# Changing a minibinder against RlpA

The target was the endolytic peptidoglycan transglycosylase RlpA from Ramlibacter cellulosilyticus.

Target sequence: MFMAFAAAQPLPDASTEQAQQVPSELGRGKATWYGAKFHGRRTSSGERFDMHAFTAAHETLPFGTLVRVRNPANGREVVVRINDRAPRLRDRIIDLSRAAASALGFVKAGQAQVVLVER

Starting binder sequence: MSRELRRIYRRFRRIMGGRMSPAAEAALERALNSPDDLVEALDAMAYLARKVLRSGGGSRRFRRRVRRLADARADFDATRDVERLLRRLR

Folding the sequences together gives this model.
Amino acid sequence: MFMAFAAAQPLPDASTEQAQQVPSELGRGKATWYGAKFHGRRTSSGERFDMHAFTAAHETLPFGTLVRVRNPANGREVVVRINDRAPRLRDRIIDLSRAAASALGFVKAGQAQVVLVER
Amino acid sequence: MSRELRRIYRRFRRIMGGRMSPAAEAALERALNSPDDLVEALDAMAYLARKVLRSGGGSRRFRRRVRRLADARADFDATRDVERLLRRLR
Repeated sequence: MFMAFAAAQPLPDASTEQAQQVPSELGRGKATWYGAKFHGRRTSSGERFDMHAFTAAHETLPFGTLVRVRNPANGREVVVRINDRAPRLRDRIIDLSRAAASALGFVKAGQAQVVLVER
Repeated sequence: MSRELRRIYRRFRRIMGGRMSPAAEAALERALNSPDDLVEALDAMAYLARKVLRSGGGSRRFRRRVRRLADARADFDATRDVERLLRRLR
């Protein structure tokens, strides 16, 4: 499980790519998305999945966690709220709503490499 | 994805019914379309089955069938026999 970071701004300590950012990096990997087939169904949190909301599934992050998802290929970012669970399969680390994937520009591609950053 | 994995997934869906989260079902469907994924699909199915067992509920028959899903990876590792696994998952 990766740390949830407080947004404390330490002086100096920059060193690794993870430590160089004010917000801490939570991980890198593949994002996928899910959409209309699942719209209206209950997620693991009990909330109904809304493909138009900015939400995501993650294996371990607490429900309600806000995560900034960055697509380095095009520089786009969104913030999503974790409301669902999915098992980790290979290098996939997060499964986004269609709306989040659209904002990140990868709906047609189906997947993108992303960086997860503490909000 | 192999025809064998599709058969296993149909058993899984029949047993689990509507108890999978949307993201979990989406993840399994993507695994069915990946070229190397029987073991990882069995792991994902076992993970989901164990979650259902932890939440409790359901009849003894239901929980027994879900436990067989939870054990499916280990059963496959022991036998390497998909037809035996399918029979066990009825």

All structures and binding outcomes described here were computed, and none was measured.

Step 1. The starting binder, the first parent, received S21->N and E25->F. S21, in the loop before helix 2, had packed against target S44 and hydrogen-bonded to target D84 and the R85 backbone. E25, on helix 2, had touched target F38 and formed a salt bridge with R41. Predicted binding was reduced. The variant could not be placed reliably on the target, perhaps because both new side chains were too large.

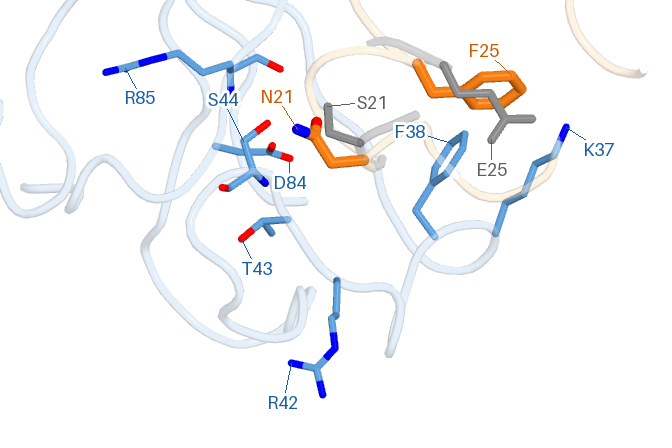
S21->N and E25->F, overlaid on the parent's pose near target F38, D84 and R85, with old side chains gray, new ones orange and target residues blue. In every panel, a dashed line is a polar contact in that particular model; a bond that most other predictions lack is treated as absent in the text.

Step 2. The changes were A24->R and D37->E. A24 had grazed target R85, A86 and P87, while the loop residue D37 had paired with target R90. Predicted binding was much weaker, with no dependable pose. A long, positive side chain may have been unwelcome so near target R85.

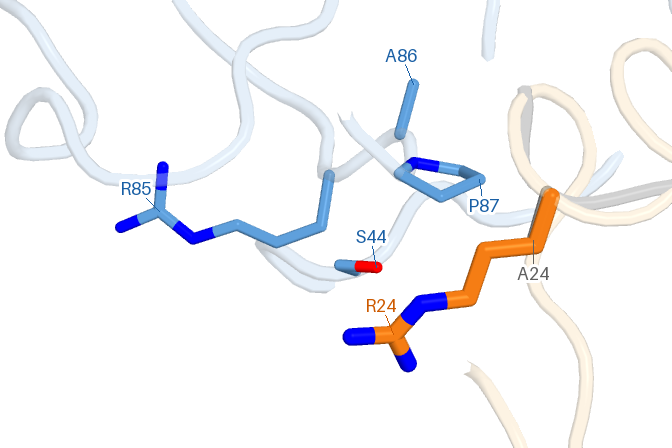
A24->R beside target R85, A86 and P87.

Step 3. S21->T came with P22->A. Next to the hydrogen-bonding serine, P22 had nestled against target Y34, F38, R41, R42 and T43. The pair underperformed in silico and gave no trustworthy complex. Alanine probably filled less of that site than the proline ring.

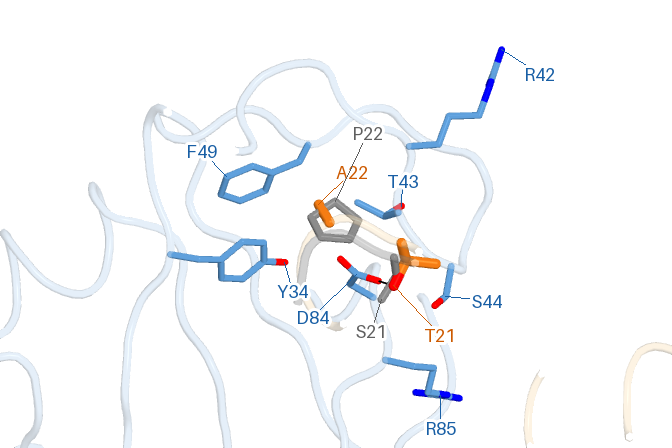
P22->A and S21->T among target Y34, R42, T43 and D84.

Step 4. S21->T returned, now with Y47->F on helix 3, where the tyrosine had rested on target P87. Predicted binding was weaker, and the binder's position was uncertain. Threonine retains a hydroxyl, but its added methyl may have hindered the approach to target D84 and R85. The tyrosine's lost hydroxyl could also have mattered.

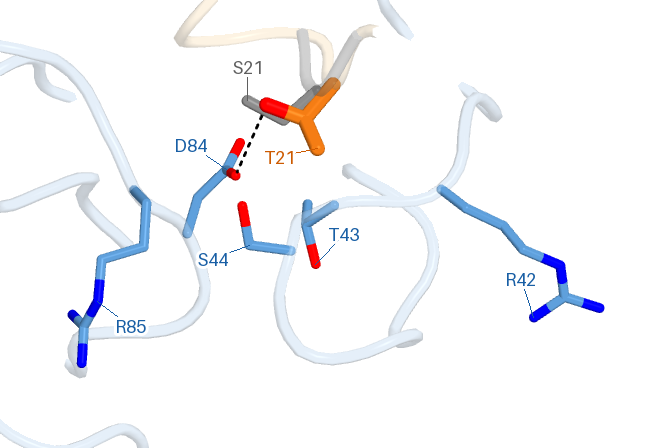
S21->T near target S44, D84 and R85.

Step 5. Two alanines were exchanged, in A23->L and A44->L. A23 had packed on target Y34 and D84, with its backbone hydrogen-bonded to D84, and A44 had lain against target P87. This reduced predicted binding and left no reliable pose. An alanine in contact often marks a tight space, so either leucine may have pushed the surfaces apart.

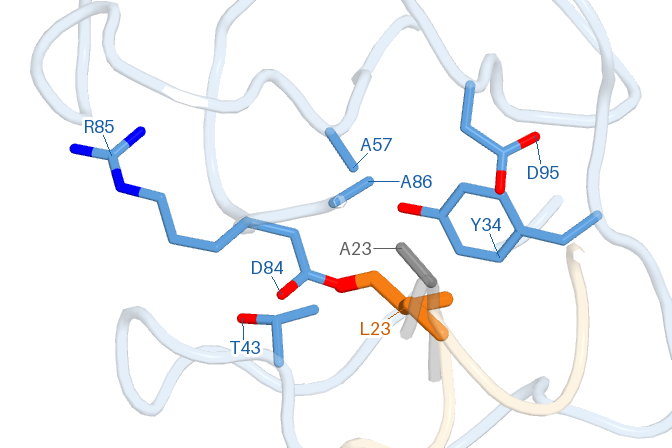
A23->L near target Y34, D84 and R85.

Step 6. S21->V and E25->K replaced the serine bonded to target D84 and R85 and the glutamate paired with target R41. Predicted binding was greatly reduced, and no convincing complex emerged. Valine has no hydroxyl to make those hydrogen bonds, and lysine may have been repelled by target R41 and K37.

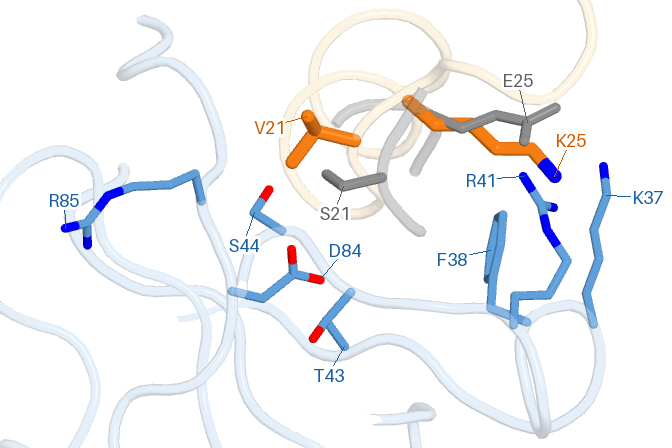
S21->V and E25->K, overlaid on the parent's pose near target K37, R41 and D84.

Step 7. A23->L, at the contact with target Y34 and D84, was combined with D36->N, at a loop position with no consistent target contact. The variant underperformed badly in silico and lacked a credible pose. Crowding at position 23 was again plausible, but the contacts did not explain why the drop exceeded that of step 5.

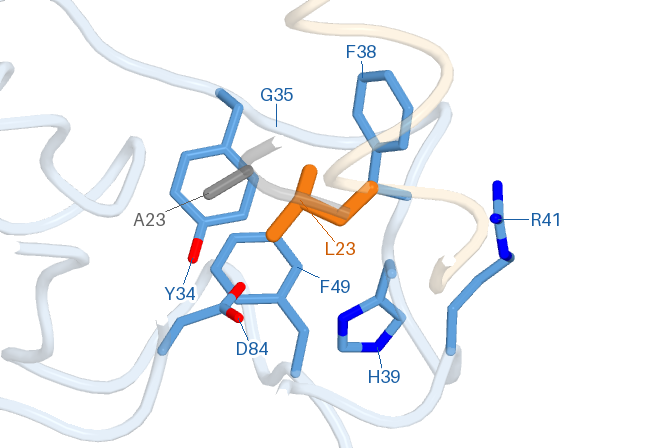
A23->L, overlaid on the parent's pose near target Y34, F38 and D84.

Step 8. E25->F was paired with E40->R. E25 had contacted target F38 and R41, while E40, on helix 3, had made a salt bridge and a hydrogen bond with the side chain and backbone of target R90. Predicted binding was weaker, with the pose unresolved. Setting one arginine opposite another probably turned attraction into repulsion.

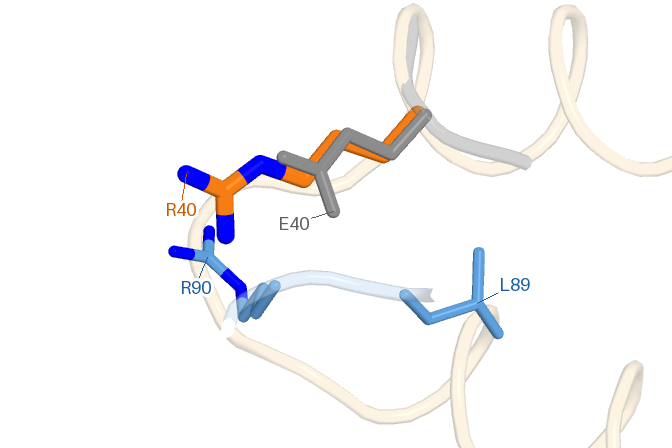
E40->R, overlaid on the parent's pose beside target L89 and R90.

Step 9. S21->Y and A23->M replaced two small residues that had both hydrogen-bonded to target D84. Predicted binding became far weaker, and the binder found no clear position. The start of helix 2 seemed to sit too close to the target for such bulk.

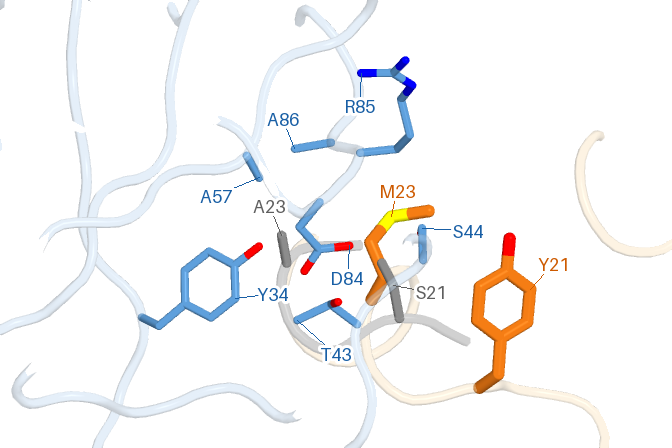
A23->M and S21->Y near target Y34, S44, D84 and R85.

Step 10. The changes were A31->T and Y47->L. A31, on helix 2, had only brushed target L89, and Y47 had packed on target P87. Predicted binding was greatly improved, and this variant became the parent. T31 packed on target R90, while L47 lightly touched target L89. Binder L48 now met target P87, R30 packed on target R92, and the S34 backbone bonded to target R90. Binder A27 lost its packing on target P87, and D37 its salt bridge. The binder appeared to have settled differently against the target loop, though neither change could be credited alone.

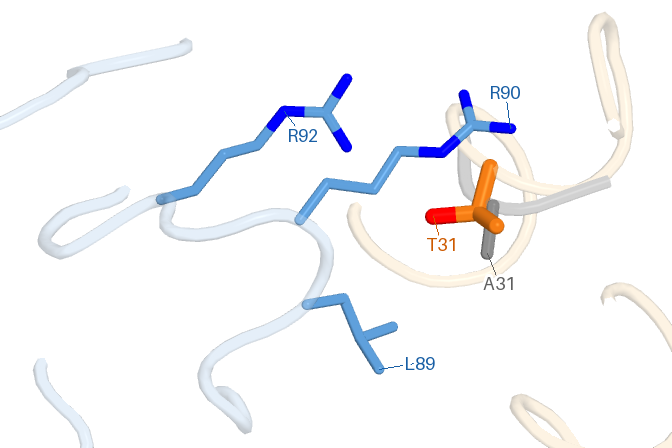
A31->T near target L89, R90 and R92.

Step 11. The new parent received S21->T and E40->D. S21 had still bonded to target D84 and R85, and E40 had paired with target R90. Predicted binding was sharply reduced, leaving no reliable pose. Both changes preserved the functional group, which suggested that geometry mattered: threonine is branched, and aspartate has a shorter reach.

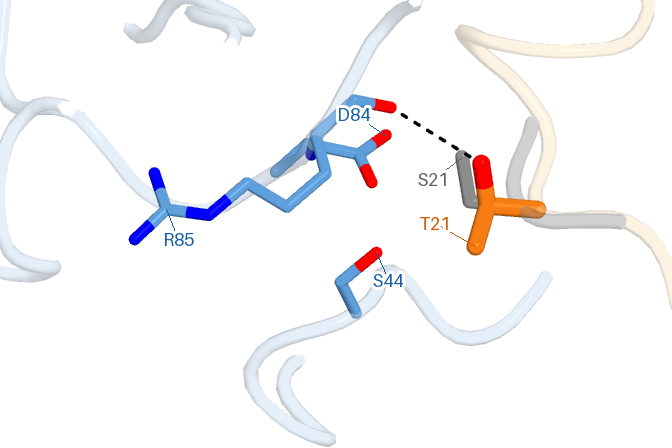
S21->T beside target S44, D84 and R85.

Step 12. E40->G and K51->L both lay on helix 3. E40 had paired with target R90, and K51 had paired with target E59 while packing on P87. The variant underperformed its parent in silico. G40 made no lasting contact, and L51 only skimmed target P87. Two salt bridges had apparently been given up with nothing in return, and glycine may also have loosened the helix.

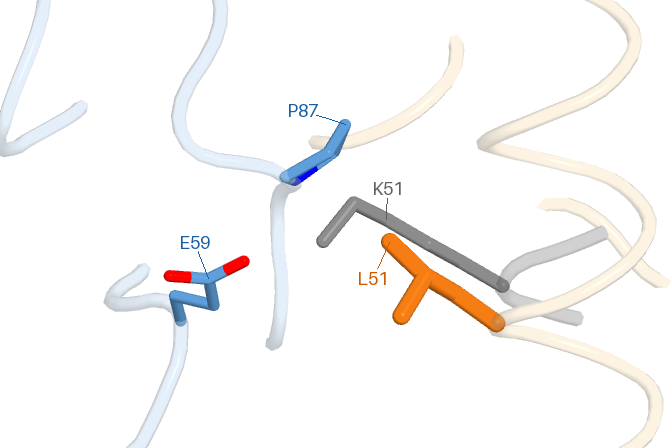
K51->L near target E59 and P87.

Step 13. P22->L and E40->F replaced the proline that touched five target residues and the glutamate facing target R90. Predicted binding was much weaker. L22 kept target F38, R41 and T43 but lost Y34 and R42, while F40 packed on target R90 without a charge to pair with it. Binder A23 and A44 gained some packing, but the hydrogen bonds from S21 to target D84 and from S34 to target R90 disappeared. Nonpolar contact seemed a poor substitute for the original fit.

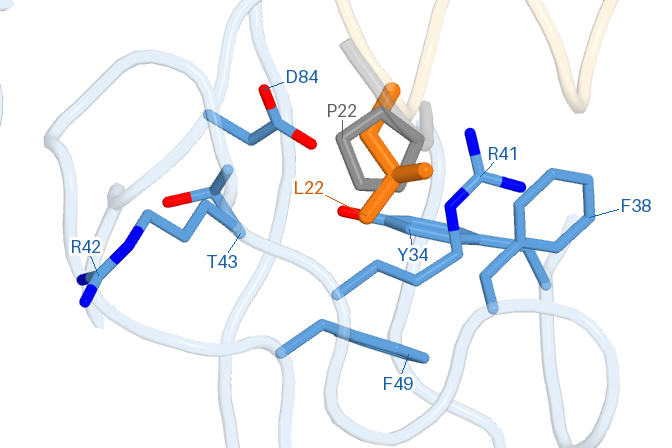
P22->L among target Y34, F38, R41, R42 and T43.

Step 14. E25->S and K51->F removed the charged residues that had paired with target R41 and E59 and packed on target F38 and P87, respectively. The variant outperformed the parent in silico and replaced it. S25 still touched target F38, F51 lay across target R85, A86 and P87, and binder L47 gained packing on target P87 and L89. Neither salt bridge was therefore essential, and the broad aromatic contact may have outweighed their loss.

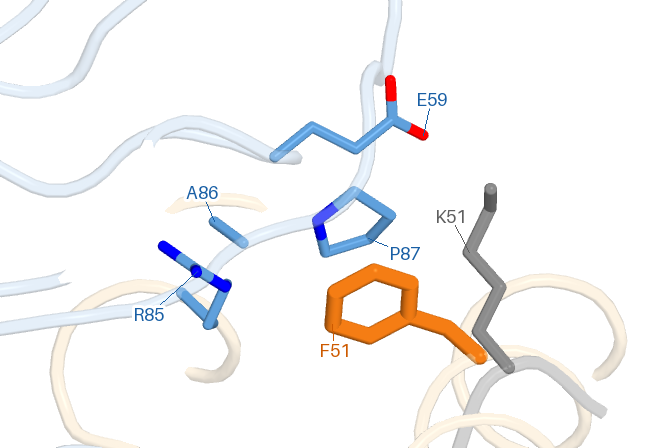
K51->F near target E59, R85, A86 and P87.

Step 15. E29->Q came with F51->M. E29, on helix 2, had formed a salt bridge with target K37, and F51 had covered target R85, A86 and P87. Predicted binding was strongly reduced. Q29 made a hydrogen bond to target K37, M51 touched the same three residues as the ring had, and binder L47 lost its packing on target L89. The missing charge or the more flexible side chain could each have been responsible.

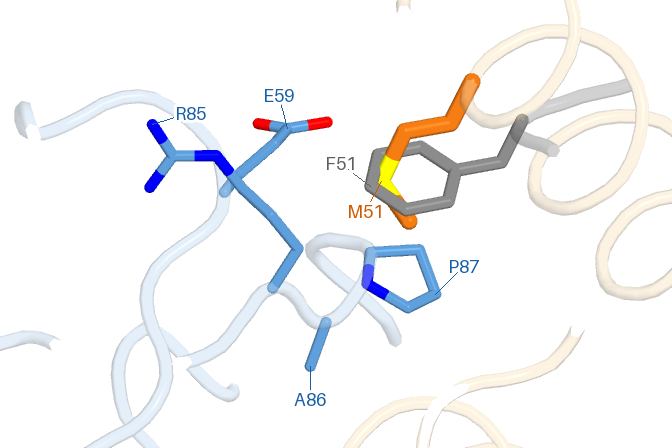
F51->M near target R85, A86 and P87.

Step 16. The changes were A27->K and L48->I. A27 had made only faint contact with target L89 and D95, and L48 had packed on target P87. Predicted binding was stronger, and both changes were carried forward. K27 formed a salt bridge with target D95, packed on L89 and hydrogen-bonded to the backbones of P87 and R92, while I48 stayed on target P87. Binder R30 gave up its bonds to target T32 and D95, moved away from the like charge of R92, and bonded to the G110 backbone. Binder T31 gained a hydrogen bond to target R92, and A24 packed on target A86. The lysine's network was the likelier source of the gain, although it was not tested alone.

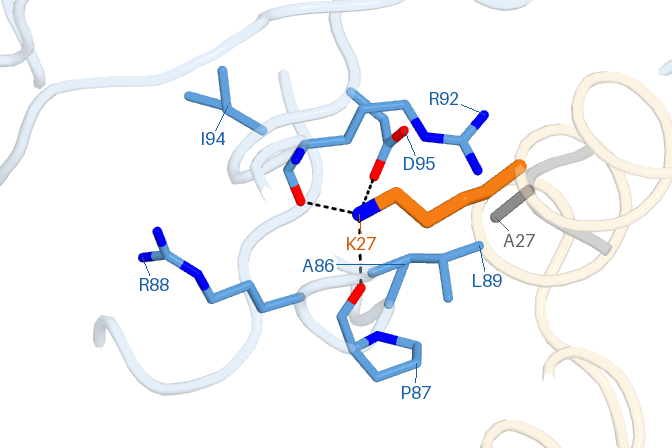
A27->K among target P87, L89, R92 and D95.

Step 17. A44->R and I48->M altered helix 3, where A44 had packed on target L89 and I48 on target P87. The variant fell far below the parent in silico and could not be positioned with confidence. Arginine may have been too large here, and too near the arginines of the target loop, though methionine's share was unknown.

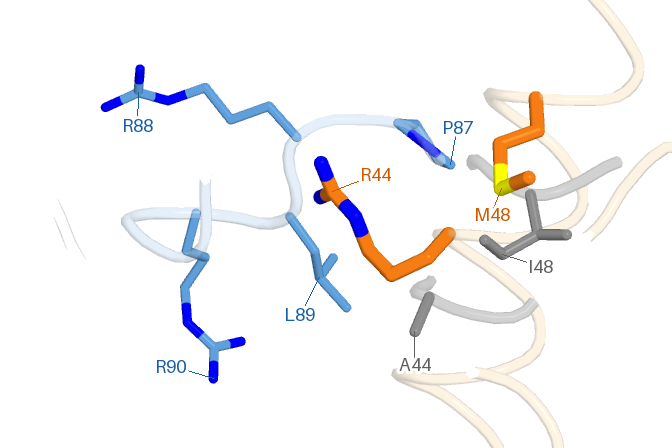
I48->M and A44->R, overlaid on the parent's pose near target P87, R88, L89 and R90.

The best design came from step 16 and carried E25->S, A27->K, A31->T, Y47->L, L48->I and K51->F. Its modelled interface was confident, and its predicted binding was much stronger than that of the starting binder.

Final binder sequence: MSRELRRIYRRFRRIMGGRMSPAASAKLERTLNSPDDLVEALDAMALIARFVLRSGGGSRRFRRRVRRLADARADFDATRDVERLLRRLR

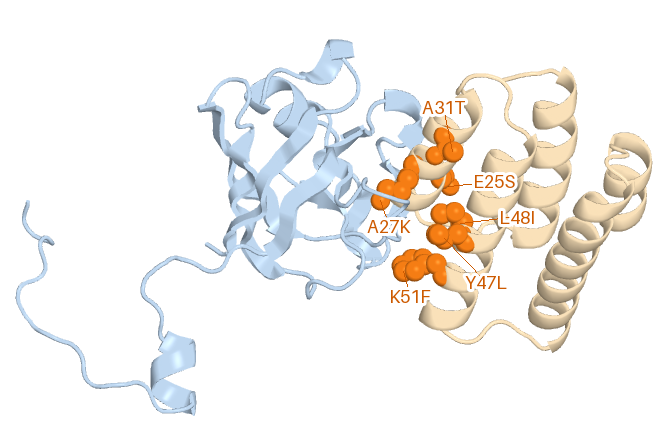
The final complex, with the target pale blue, the binder pale orange and side chains that differ from the start as orange spheres.

Because changes always came in pairs, preferences at single positions are inferences. The predictions favor a compact start to helix 2: S21 bonding to the target R85 backbone, P22 and A23 fitting against target Y34 and its neighbors, and small residues at 24 to 26 beside target A86 and F38. Along helix 3, they favor nonpolar cover for the target loop from R85 to L89, supplied by a small A44, aliphatic L47 and I48, and aromatic F51.

The favored polar contacts are K27 with target D95 and the nearby backbone, T31 with target R92, and glutamates at 29 and 40 with target K37 and R90. In the final model, binder R30 also bonded to the backbones of target W33 and G110, and binder R54 paired with target E59. The predictions argue against replacing S21, P22 or E40, even with similar residues, against bulk at 23 or 44, and against positive charge at 24, 25, 40 or 44, close to the target's basic side chains.